# A helical minibinder against bacterial carbon monoxide dehydrogenase

The binder covers a surface of bacterial carbon monoxide dehydrogenase formed by a helix and its neighboring loops, with a hydrophobic center and charged residues at either end. The target sequence may represent a single domain. Every structure and binding outcome described here is computed, and none comes from measurement.

Target sequence: MKIDGTYAFKAPQDKVWEIFNTVEYLQEALPGCEKLEEVEPGKYDVYLKIGISAVKGKYKGKFEIADPRPPNSYKLIGEGKGLPGFVKGEALIELSTEGEGTLLAYHGDMQVGGLLAGIGQRMIGGISKMMLEQFFKSIEKIVNQKGNIGG

Starting binder, 94 residues: SLKEIEKKVNEELEKILKTKDPYEKIKELFEKYKRLMREYFGEGNEDVNAPLSIFEFILKNNEKYKNDKDRMEFLAKTMKLLARLLREYAEEHQ

Predicted starting complex, target first:
């Protein structure tokens, strides 16, 4: 199923790019993240713990940052697995300057399996949007806290 | 109807954002909303339980930001998205 959207950051594109490409900041921004580890250049292992009823569990995953074109774009390729099932997907991430800020656009595709496949695609799409926006909101906080990069 | 519930949720969230302690009021509103959705759709409906659980997770992850006006506006926006999602779900299954 397709996932698409945008998010507007109130920071310069180079700064947003730096945050998205710094593993410590990504770990800080991922909800429930217990460990995020670069195991090869551009390839990461991630461990999440989600403590809420229907989606509760420990999740193990990996992702790859492919075809980076700083500070403009890259492709995310990822998968995750837990007791309720698995998720696989890829997304093109594009940054562009919009005024004094940055517009992030994402375009991708996602598959779910196991018990998660019993949830309809509209609901998986809605869940993904809520989680992505939570992630972007956490990144925005980090950008604002680290906002004086170069100054 | 779920359209009326969505409209009421949106109106209450706007009022809540103007109060002194919006986090606790959003949490209270969500608990009432969650109960209504479980009554309307049934307690075992995983299509409904999953997005409710995700919002609850997001809500808990934002408790530490309860004094941050921007974060409370974000929570309200997210709850409005949840209410729209479940209203649209109901329309597909009626």
């Amino acid at each position: 199923m397709k996932i698409d959207g945008t998010y507007a950051f109130k920071a310069p594109q180079d700064k947003v790019w730096e945050i998205f490409n710094t593993v410590e900041y990504l770990q800080e921004a991922l909800p429930g993240c217990e460990k995020l580890e670069e195991v090869e250049p551009g390839k990461y292992d991630v461990y999440l713990k989600i403590g809420i009823s229907a989606v509760k569990g420990k999740y193990k995953g990996k992702f790859e940052i492919a075809d980076p074109r700083p500070p403009n774009s890259y492709k995310l390729i990822g998968e995750g697995k837990g007791l309720p099932g698995f998720v696989k997907g890829e997304a093109l991430i594009e940054l562009s300057t919009e005024g004094e800020g940055t517009l992030l656009a994402y375009h991708g595709d996602m598959q779910v399996g196991g018990l998660l496949a019993g949830i309809g695609q509209r609901m998986i799409g809605g869940i993904s949007k809520m989680m992505l926006e939570q992630f972007f909101k956490s990144i925005e906080k980090i950008v604002n806290q680290k906002g004086n990069i170069g100054g | 109807s779920l359209k009326e519930i969505e409209k009421k949720v949106n109106e209450e969230l706007e009022k809540i954002l103007k109060t002194k302690d919006p986090y606790e009021k959003i949490k209270e509103l969500f608990e009432k909303y969650k109960r209504l959705m479980r009554e309307y759709f049934g307690e075992g409906n995983e299509d409904v339980n999953a997005p409710l659980s995700i919002f609850e997770f997001i809500l808990k992850n934002n408790e530490k930001y309860k004094n941050d006006k921007d974060r409370m506006e974000f929570l309200a926006k997210t709850m409005k998205l949840l209410a729209r999602l479940l209203r649209e779900y109901a329309e597909e299954h009626q």

The binder presents its third and fourth helices to this surface. All mutations are in the binder, and each variant is made from and compared with the baseline, the best design so far.

## The hydrophobic center and its rim

The first variant changes phenylalanine 57 to tyrosine and phenylalanine 74 to tyrosine. Phe57 lies against target Pro31, Ile52 and Met131, and Phe74 against target Glu133, Gln134 and Lys137. With these mutations, the binder is predicted to grip the target far worse. It has no reliable placement, perhaps because an added hydroxyl is crowded or buried without a partner.

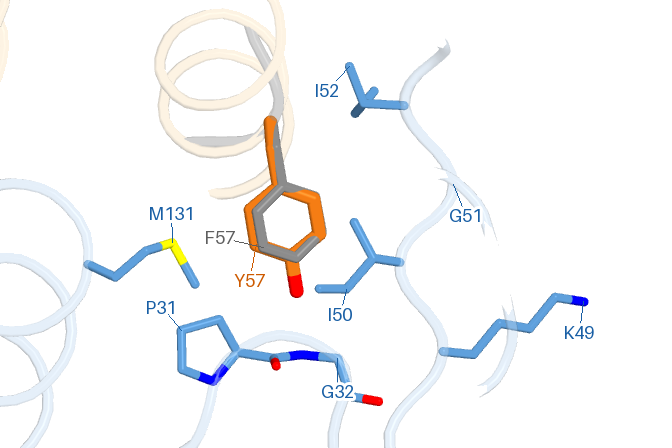
Phenylalanine 57 to tyrosine, overlaid near target Pro31, Ile52 and Met131, with the old side chain gray, the new one orange and target residues blue. Throughout, dashed lines are the polar contacts of just the one model drawn; the discussion ignores those that don't recur across predictions.

In helix 4, leucine 85 to glutamate is paired with glutamate 88 to proline. Leu85 rests on target Arg122, Met123 and Gly126, while Glu88 forms a salt bridge with that arginine. This variant is expected to bind much more weakly than the baseline. Its position is uncertain. Charge at a packing site and a helix-breaking proline are both plausible causes.

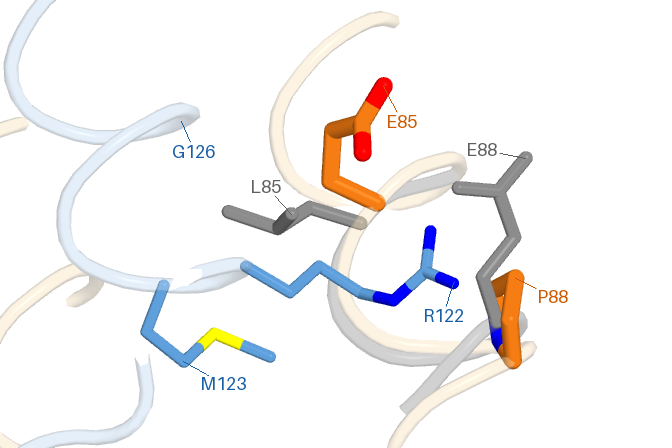
Leucine 85 to glutamate and glutamate 88 to proline, overlaid beside target Arg122, Met123 and Gly126.

Threonine 78 to valine and glutamate 88 to tyrosine alter the residues meeting target Met130 and Arg122, respectively. The computed verdict is that binding worsens. The binder docks differently, with Val78 grazing target Leu115 and Tyr88 finding no consistent partner. Losing the salt bridge or the threonine hydroxyl may contribute.

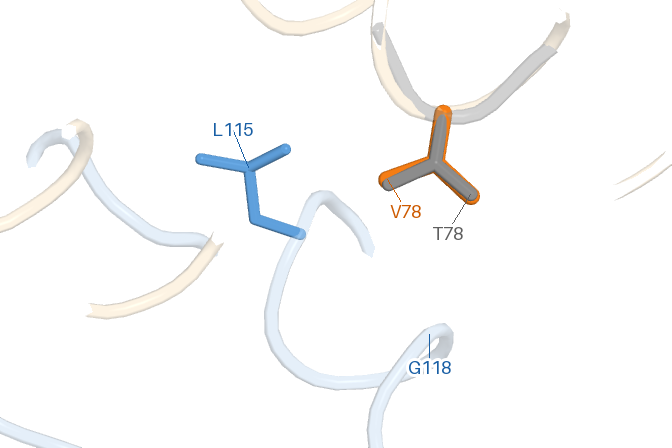
Threonine 78 to valine, overlaid near target Leu115 and Gly118.

Phenylalanine 57 to valine comes with glutamate 92 to leucine. The ring contacts target Pro31, Ile52 and Met131, and the glutamate both lies along target Arg122 and pairs with its charge. The modelled grip is about the same, so the baseline stays. The binder sits differently, however, with Val57 against target Ser53 and Ala54 and Leu92 making no lasting contact. The result therefore does not show that valine can replace the ring in its original site.

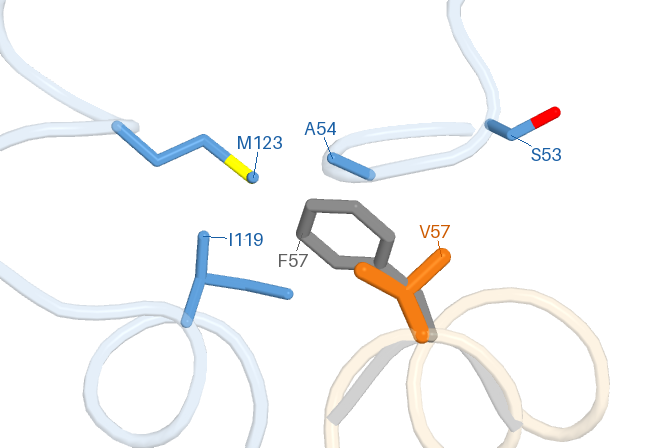
Phenylalanine 57 to valine, overlaid near target Ser53 and Ala54.

The next mutations are isoleucine 58 to valine and leucine 86 to serine. Ile58 touches target Met130, Met131 and Gln134, and Leu86 touches target Met123. Binding is expected to be far weaker than the baseline's. No dependable complex emerges, possibly because both mutations remove nonpolar bulk from the methionine-rich surface.

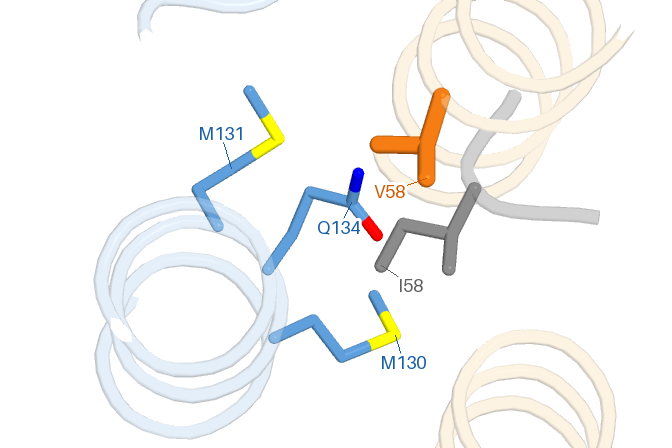
Isoleucine 58 to valine beside target Met130, Met131 and Gln134.

Proline 51 to isoleucine accompanies glutamate 88 to leucine. Pro51 sits on target Met123 and Ile127, and Glu88 pairs with target Arg122. The predicted verdict is a decline in binding. Ile51 meets target Ile119 and Met123, while Leu88 only brushes the arginine. Binder Asp47 loses its hydrogen bond to the target Gly120 backbone, binder Ala50 leaves target Ile119, and the hydrogen bond between the two chains' Ser53 residues disappears. The bulkier residue at 51 may displace helix 3, though the lost salt bridge could also matter.

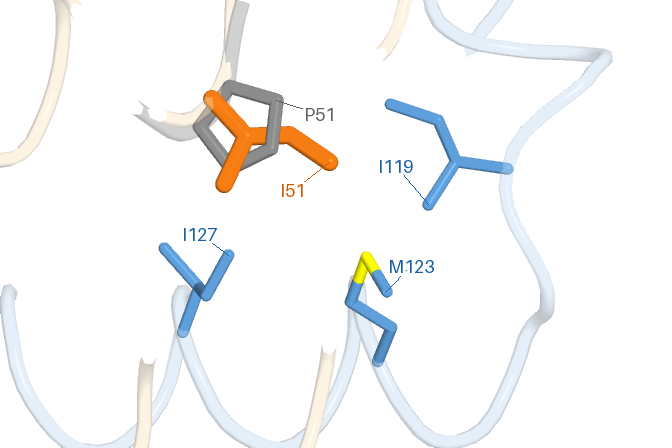
Proline 51 to isoleucine, overlaid near target Ile119, Met123 and Ile127.

Within helix 3, isoleucine 54 to proline joins phenylalanine 57 to glutamine. Ile54 nestles among target Val55, Ile127, Met130 and Met131, next to the ring's site at target Pro31 and Ile52. With this pair, the computed grip is far worse. The docking is unresolved. Proline may distort the helix, and glutamine brings a polar amide to a nonpolar patch.

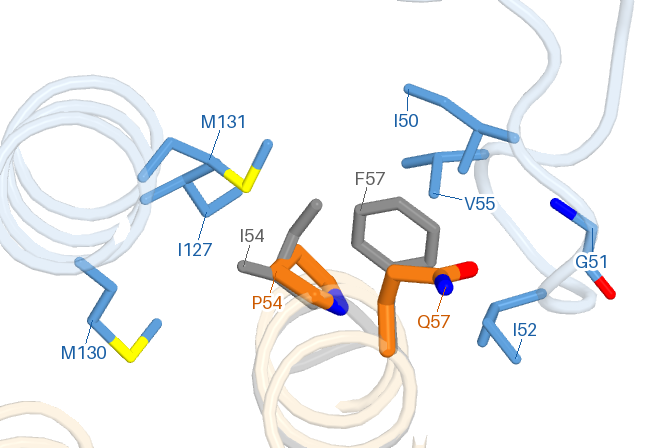
Isoleucine 54 to proline and phenylalanine 57 to glutamine, overlaid near target Ile52, Val55, Ile127 and Met131.

## The helix 4 face and the loop patch

Lysine 77 to glutamate is combined with leucine 85 to phenylalanine. Lys77 just reaches target Glu133, and Leu85 covers target Arg122, Met123 and Gly126. The variant is predicted to show much weaker binding. It cannot be placed with confidence. Glu77 could repel the target glutamate, and the ring may be too large where the helices approach closely.

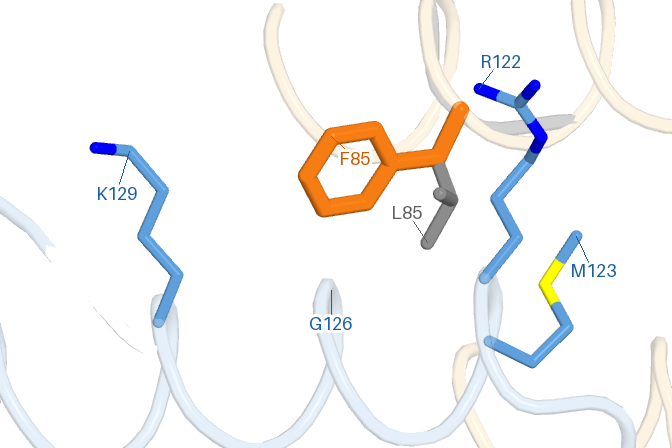
Leucine 85 to phenylalanine, overlaid near target Arg122, Met123, Gly126 and Lys129.

Another variant changes phenylalanine 57 to leucine and aspartate 70 to glutamine. Phe57 occupies the patch at target Pro31, Ile52 and Met131, while Asp70 forms a salt bridge with target Lys137 close to the like-charged target Glu140. The modelled verdict is a large loss of binding. No trustworthy arrangement results. Leucine may fill the patch poorly, or the lost salt bridge may outweigh any relief from repulsion.

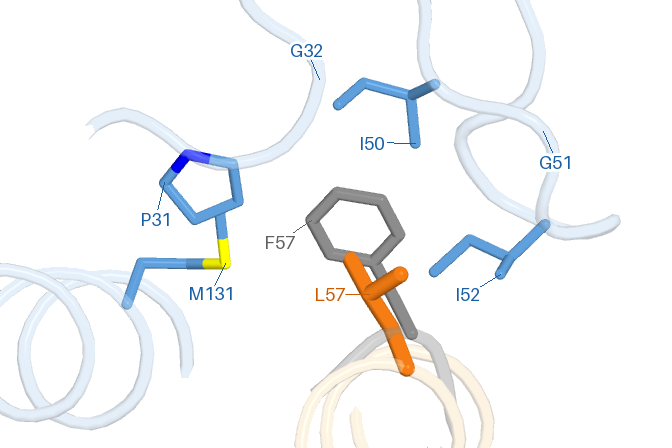
Phenylalanine 57 to leucine beside target Pro31, Ile50, Ile52 and Met131.

## Helix 3 and the surface around target Ile119 and Ile127

Aspartate 47 to glutamate is paired with isoleucine 54 to valine. Asp47 hydrogen bonds to the target Gly120 backbone and touches target Met123, while Ile54 contacts target Val55, Ile127, Met130 and Met131. With these mutations, the binder is predicted to grip better, and both carry forward into a new baseline. Glu47 exchanges the aspartate's contacts for packing with target Ile119, and Val54 keeps all but Val55. Binder Glu88 now also lies against target Arg122, while binder Lys60 leaves target Ile52. A smaller residue at 54 might ease the fit, but the contacts offer no clear explanation.

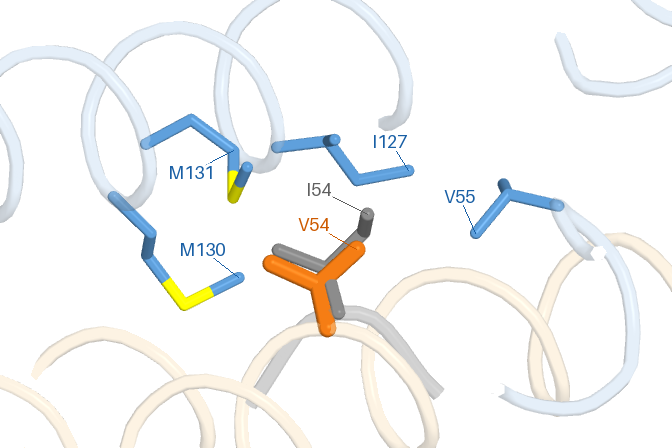
Isoleucine 54 to valine among target Val55, Ile127, Met130 and Met131.

Alanine 50 to asparagine comes with glutamate 88 to leucine. Ala50 only skims target Ala54, Ile119 and Ile127, while Glu88 has both packing and a salt bridge with target Arg122. Binding is expected to fall far below the new baseline's. The binder reorients, bringing Asn50 to target Lys56 and Gly57 and leaving Leu88 without a regular partner. An amide probably suits the original nonpolar surroundings poorly, and the salt bridge is also gone.

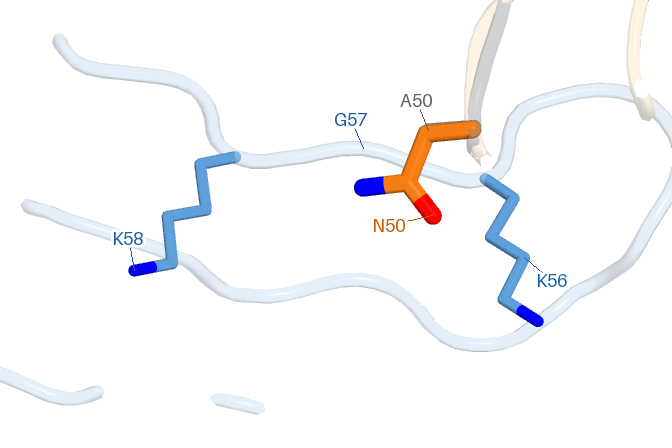
Alanine 50 to asparagine, overlaid near target Lys56, Gly57 and Lys58.

Alanine 50 to phenylalanine is tested with phenylalanine 57 to asparagine. The alanine lightly touches target Ala54, Ile119 and Ile127, and the existing ring meets target Pro31, Ile52 and Met131. The computed verdict is much poorer binding. The complex is poorly defined. A small polar residue at 57 may leave its patch uncovered, although this pair alone cannot assign the cause.

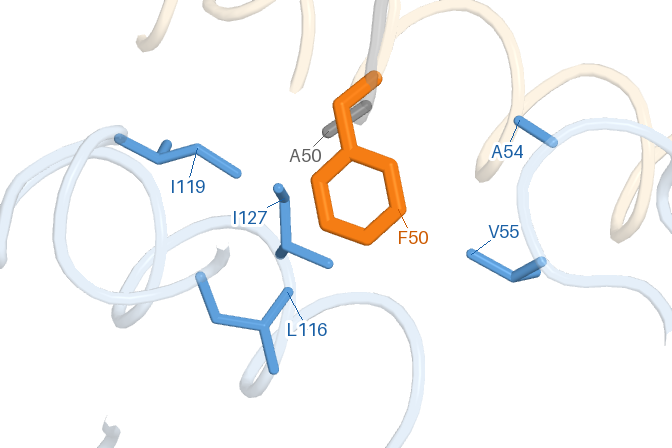
Alanine 50 to phenylalanine near target Val55, Leu116, Ile119 and Ile127.

Proline 51 to methionine and threonine 78 to leucine replace residues resting on target Met123 and Ile127, and on target Met130, respectively. The predicted grip is far worse. No convincing binding position is found. Both replacements are larger and hydrophobic, so crowding is possible, but neither is tested separately.

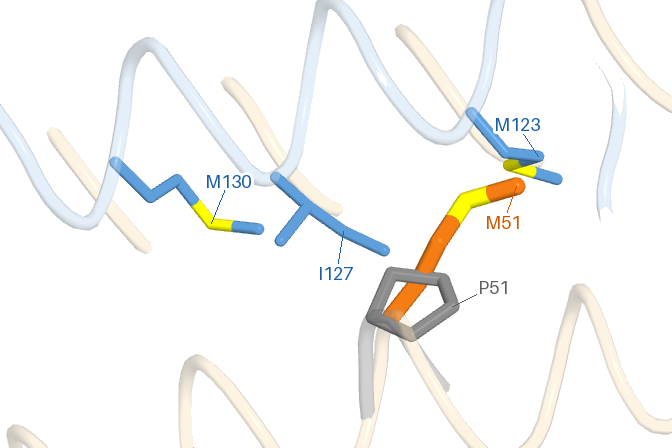
Proline 51 to methionine, overlaid near target Met123, Ile127 and Met130.

Alanine 50 to phenylalanine is next combined with leucine 81 to lysine. Ala50 has marginal contact with target Ala54, Ile119 and Ile127, and Leu81 lies against target Lys129. This variant is predicted to bind more strongly, and it becomes the baseline with both mutations retained. Phe50 reaches target Val55, Leu116, Ile119 and Ile127, and Lys81 forms a salt bridge with target Glu133. Binder Glu47 and Ser53 gain hydrogen bonds to the backbones of target Gly120 and Ala54, respectively, and binder Ile58 gains target Met131. Binder Leu85 and Glu88 cease packing against target Arg122.

Filling a hydrophobic hollow and pairing opposite charges could both help. Since Phe50 is accommodated here, its earlier unfavorable pairing more likely reflects Asn57.

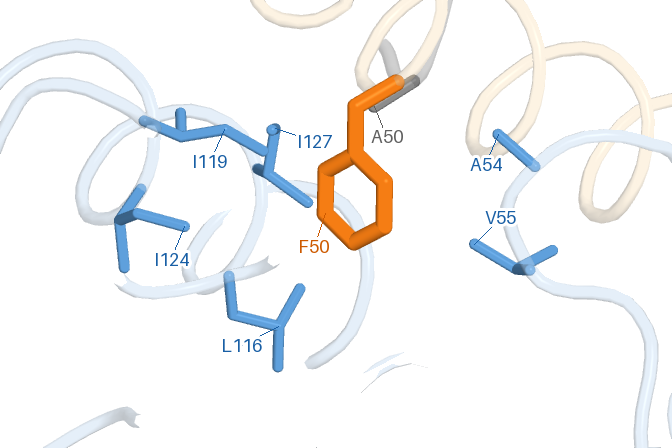
Alanine 50 to phenylalanine among target Val55, Leu116, Ile119, Ile124 and Ile127.

## Contacts along the target methionines

Phenylalanine 57 to serine accompanies leucine 85 to isoleucine. In this baseline, Phe57 contacts target Pro31, Ile50, Ile52 and Met131, and Leu85 contacts target Met123 and Gly126. The modelled verdict is a sharp drop in binding. The binder relocates, placing Ser57 at target Ala54 and Ile85 at target Leu83 and Leu115. Loss of the ring and altered branching at 85 may each unsettle the original fit.

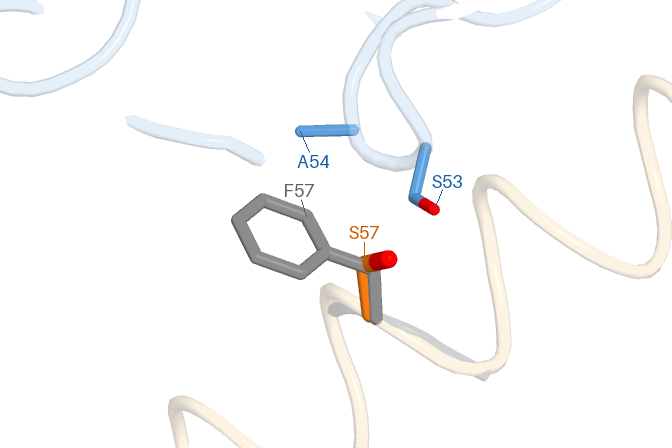
Phenylalanine 57 to serine, overlaid near target Ser53 and Ala54.

Proline 51 to valine is paired with threonine 78 to glutamine. Pro51 touches target Met123 and Ile127, and Thr78 touches target Met130. With these mutations, the predicted grip is about the same, and neither is kept. Val51 preserves the proline's contacts, probably because it is similarly compact, and Gln78 hydrogen bonds to the target Met130 backbone. Binder Lys60 regains target Ile52, while binder Ile58 loses target Gln134.

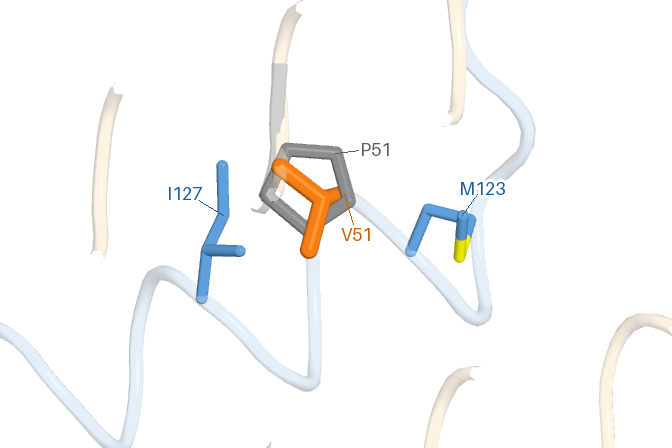
Proline 51 to valine beside target Met123 and Ile127.

## The resulting complex

The best design carries aspartate 47 to glutamate, alanine 50 to phenylalanine, isoleucine 54 to valine and leucine 81 to lysine. It is predicted to bind far better than the starting binder, through a confidently modelled interface.

Final binder: SLKEIEKKVNEELEKILKTKDPYEKIKELFEKYKRLMREYFGEGNEEVNFPLSVFEFILKNNEKYKNDKDRMEFLAKTMKKLARLLREYAEEHQ

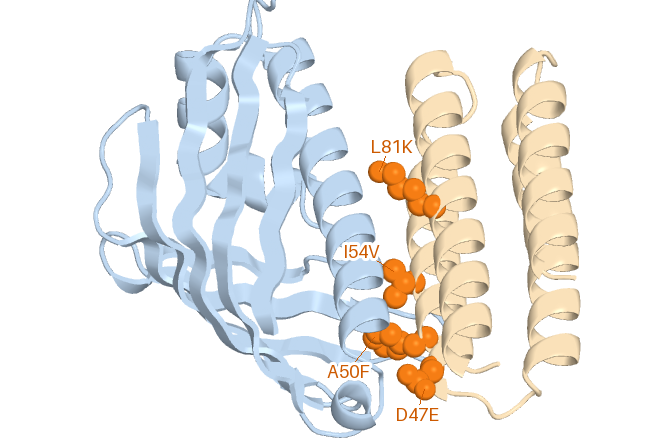
The whole final complex, with the target pale blue, the binder pale orange and side chains that differ from the start as orange spheres.

## What the target wants from a binder

The predictions favor a hydrophobic helix 3 with carefully matched side-chain sizes, although paired mutations leave individual contributions uncertain. Binder Phe50 fills the hollow by target Leu116 and Ile119, and Phe57 covers the patch by target Pro31 and Ile52. No variant replacing Phe57 convincingly keeps the original docking. Between the rings, compact proline or valine at 51 and valine at 54 suit target Ile127 and the neighboring methionines, with binder Ile58 extending the coverage.

On helix 4, the models favor keeping Phe74 along target Glu133, Gln134 and Lys137, a polar threonine or glutamine at 78, and Leu85, Leu86 and Tyr89 against target Met123. At the rim, binder Asp68, Asp70, Lys81 and Glu92 complement target Lys141, Lys137, Glu133 and Arg122, respectively. Binder Glu47 and Ser53 supply hydrogen bonds to the target backbone.

The predictions argue against polar residues at 50 or 57, bulkier residues at 51, new mid-helix prolines and the replacements tried for Leu85. Every variant replacing Glu88 also has weaker predicted binding, although that residue is not among the final design's main contacts.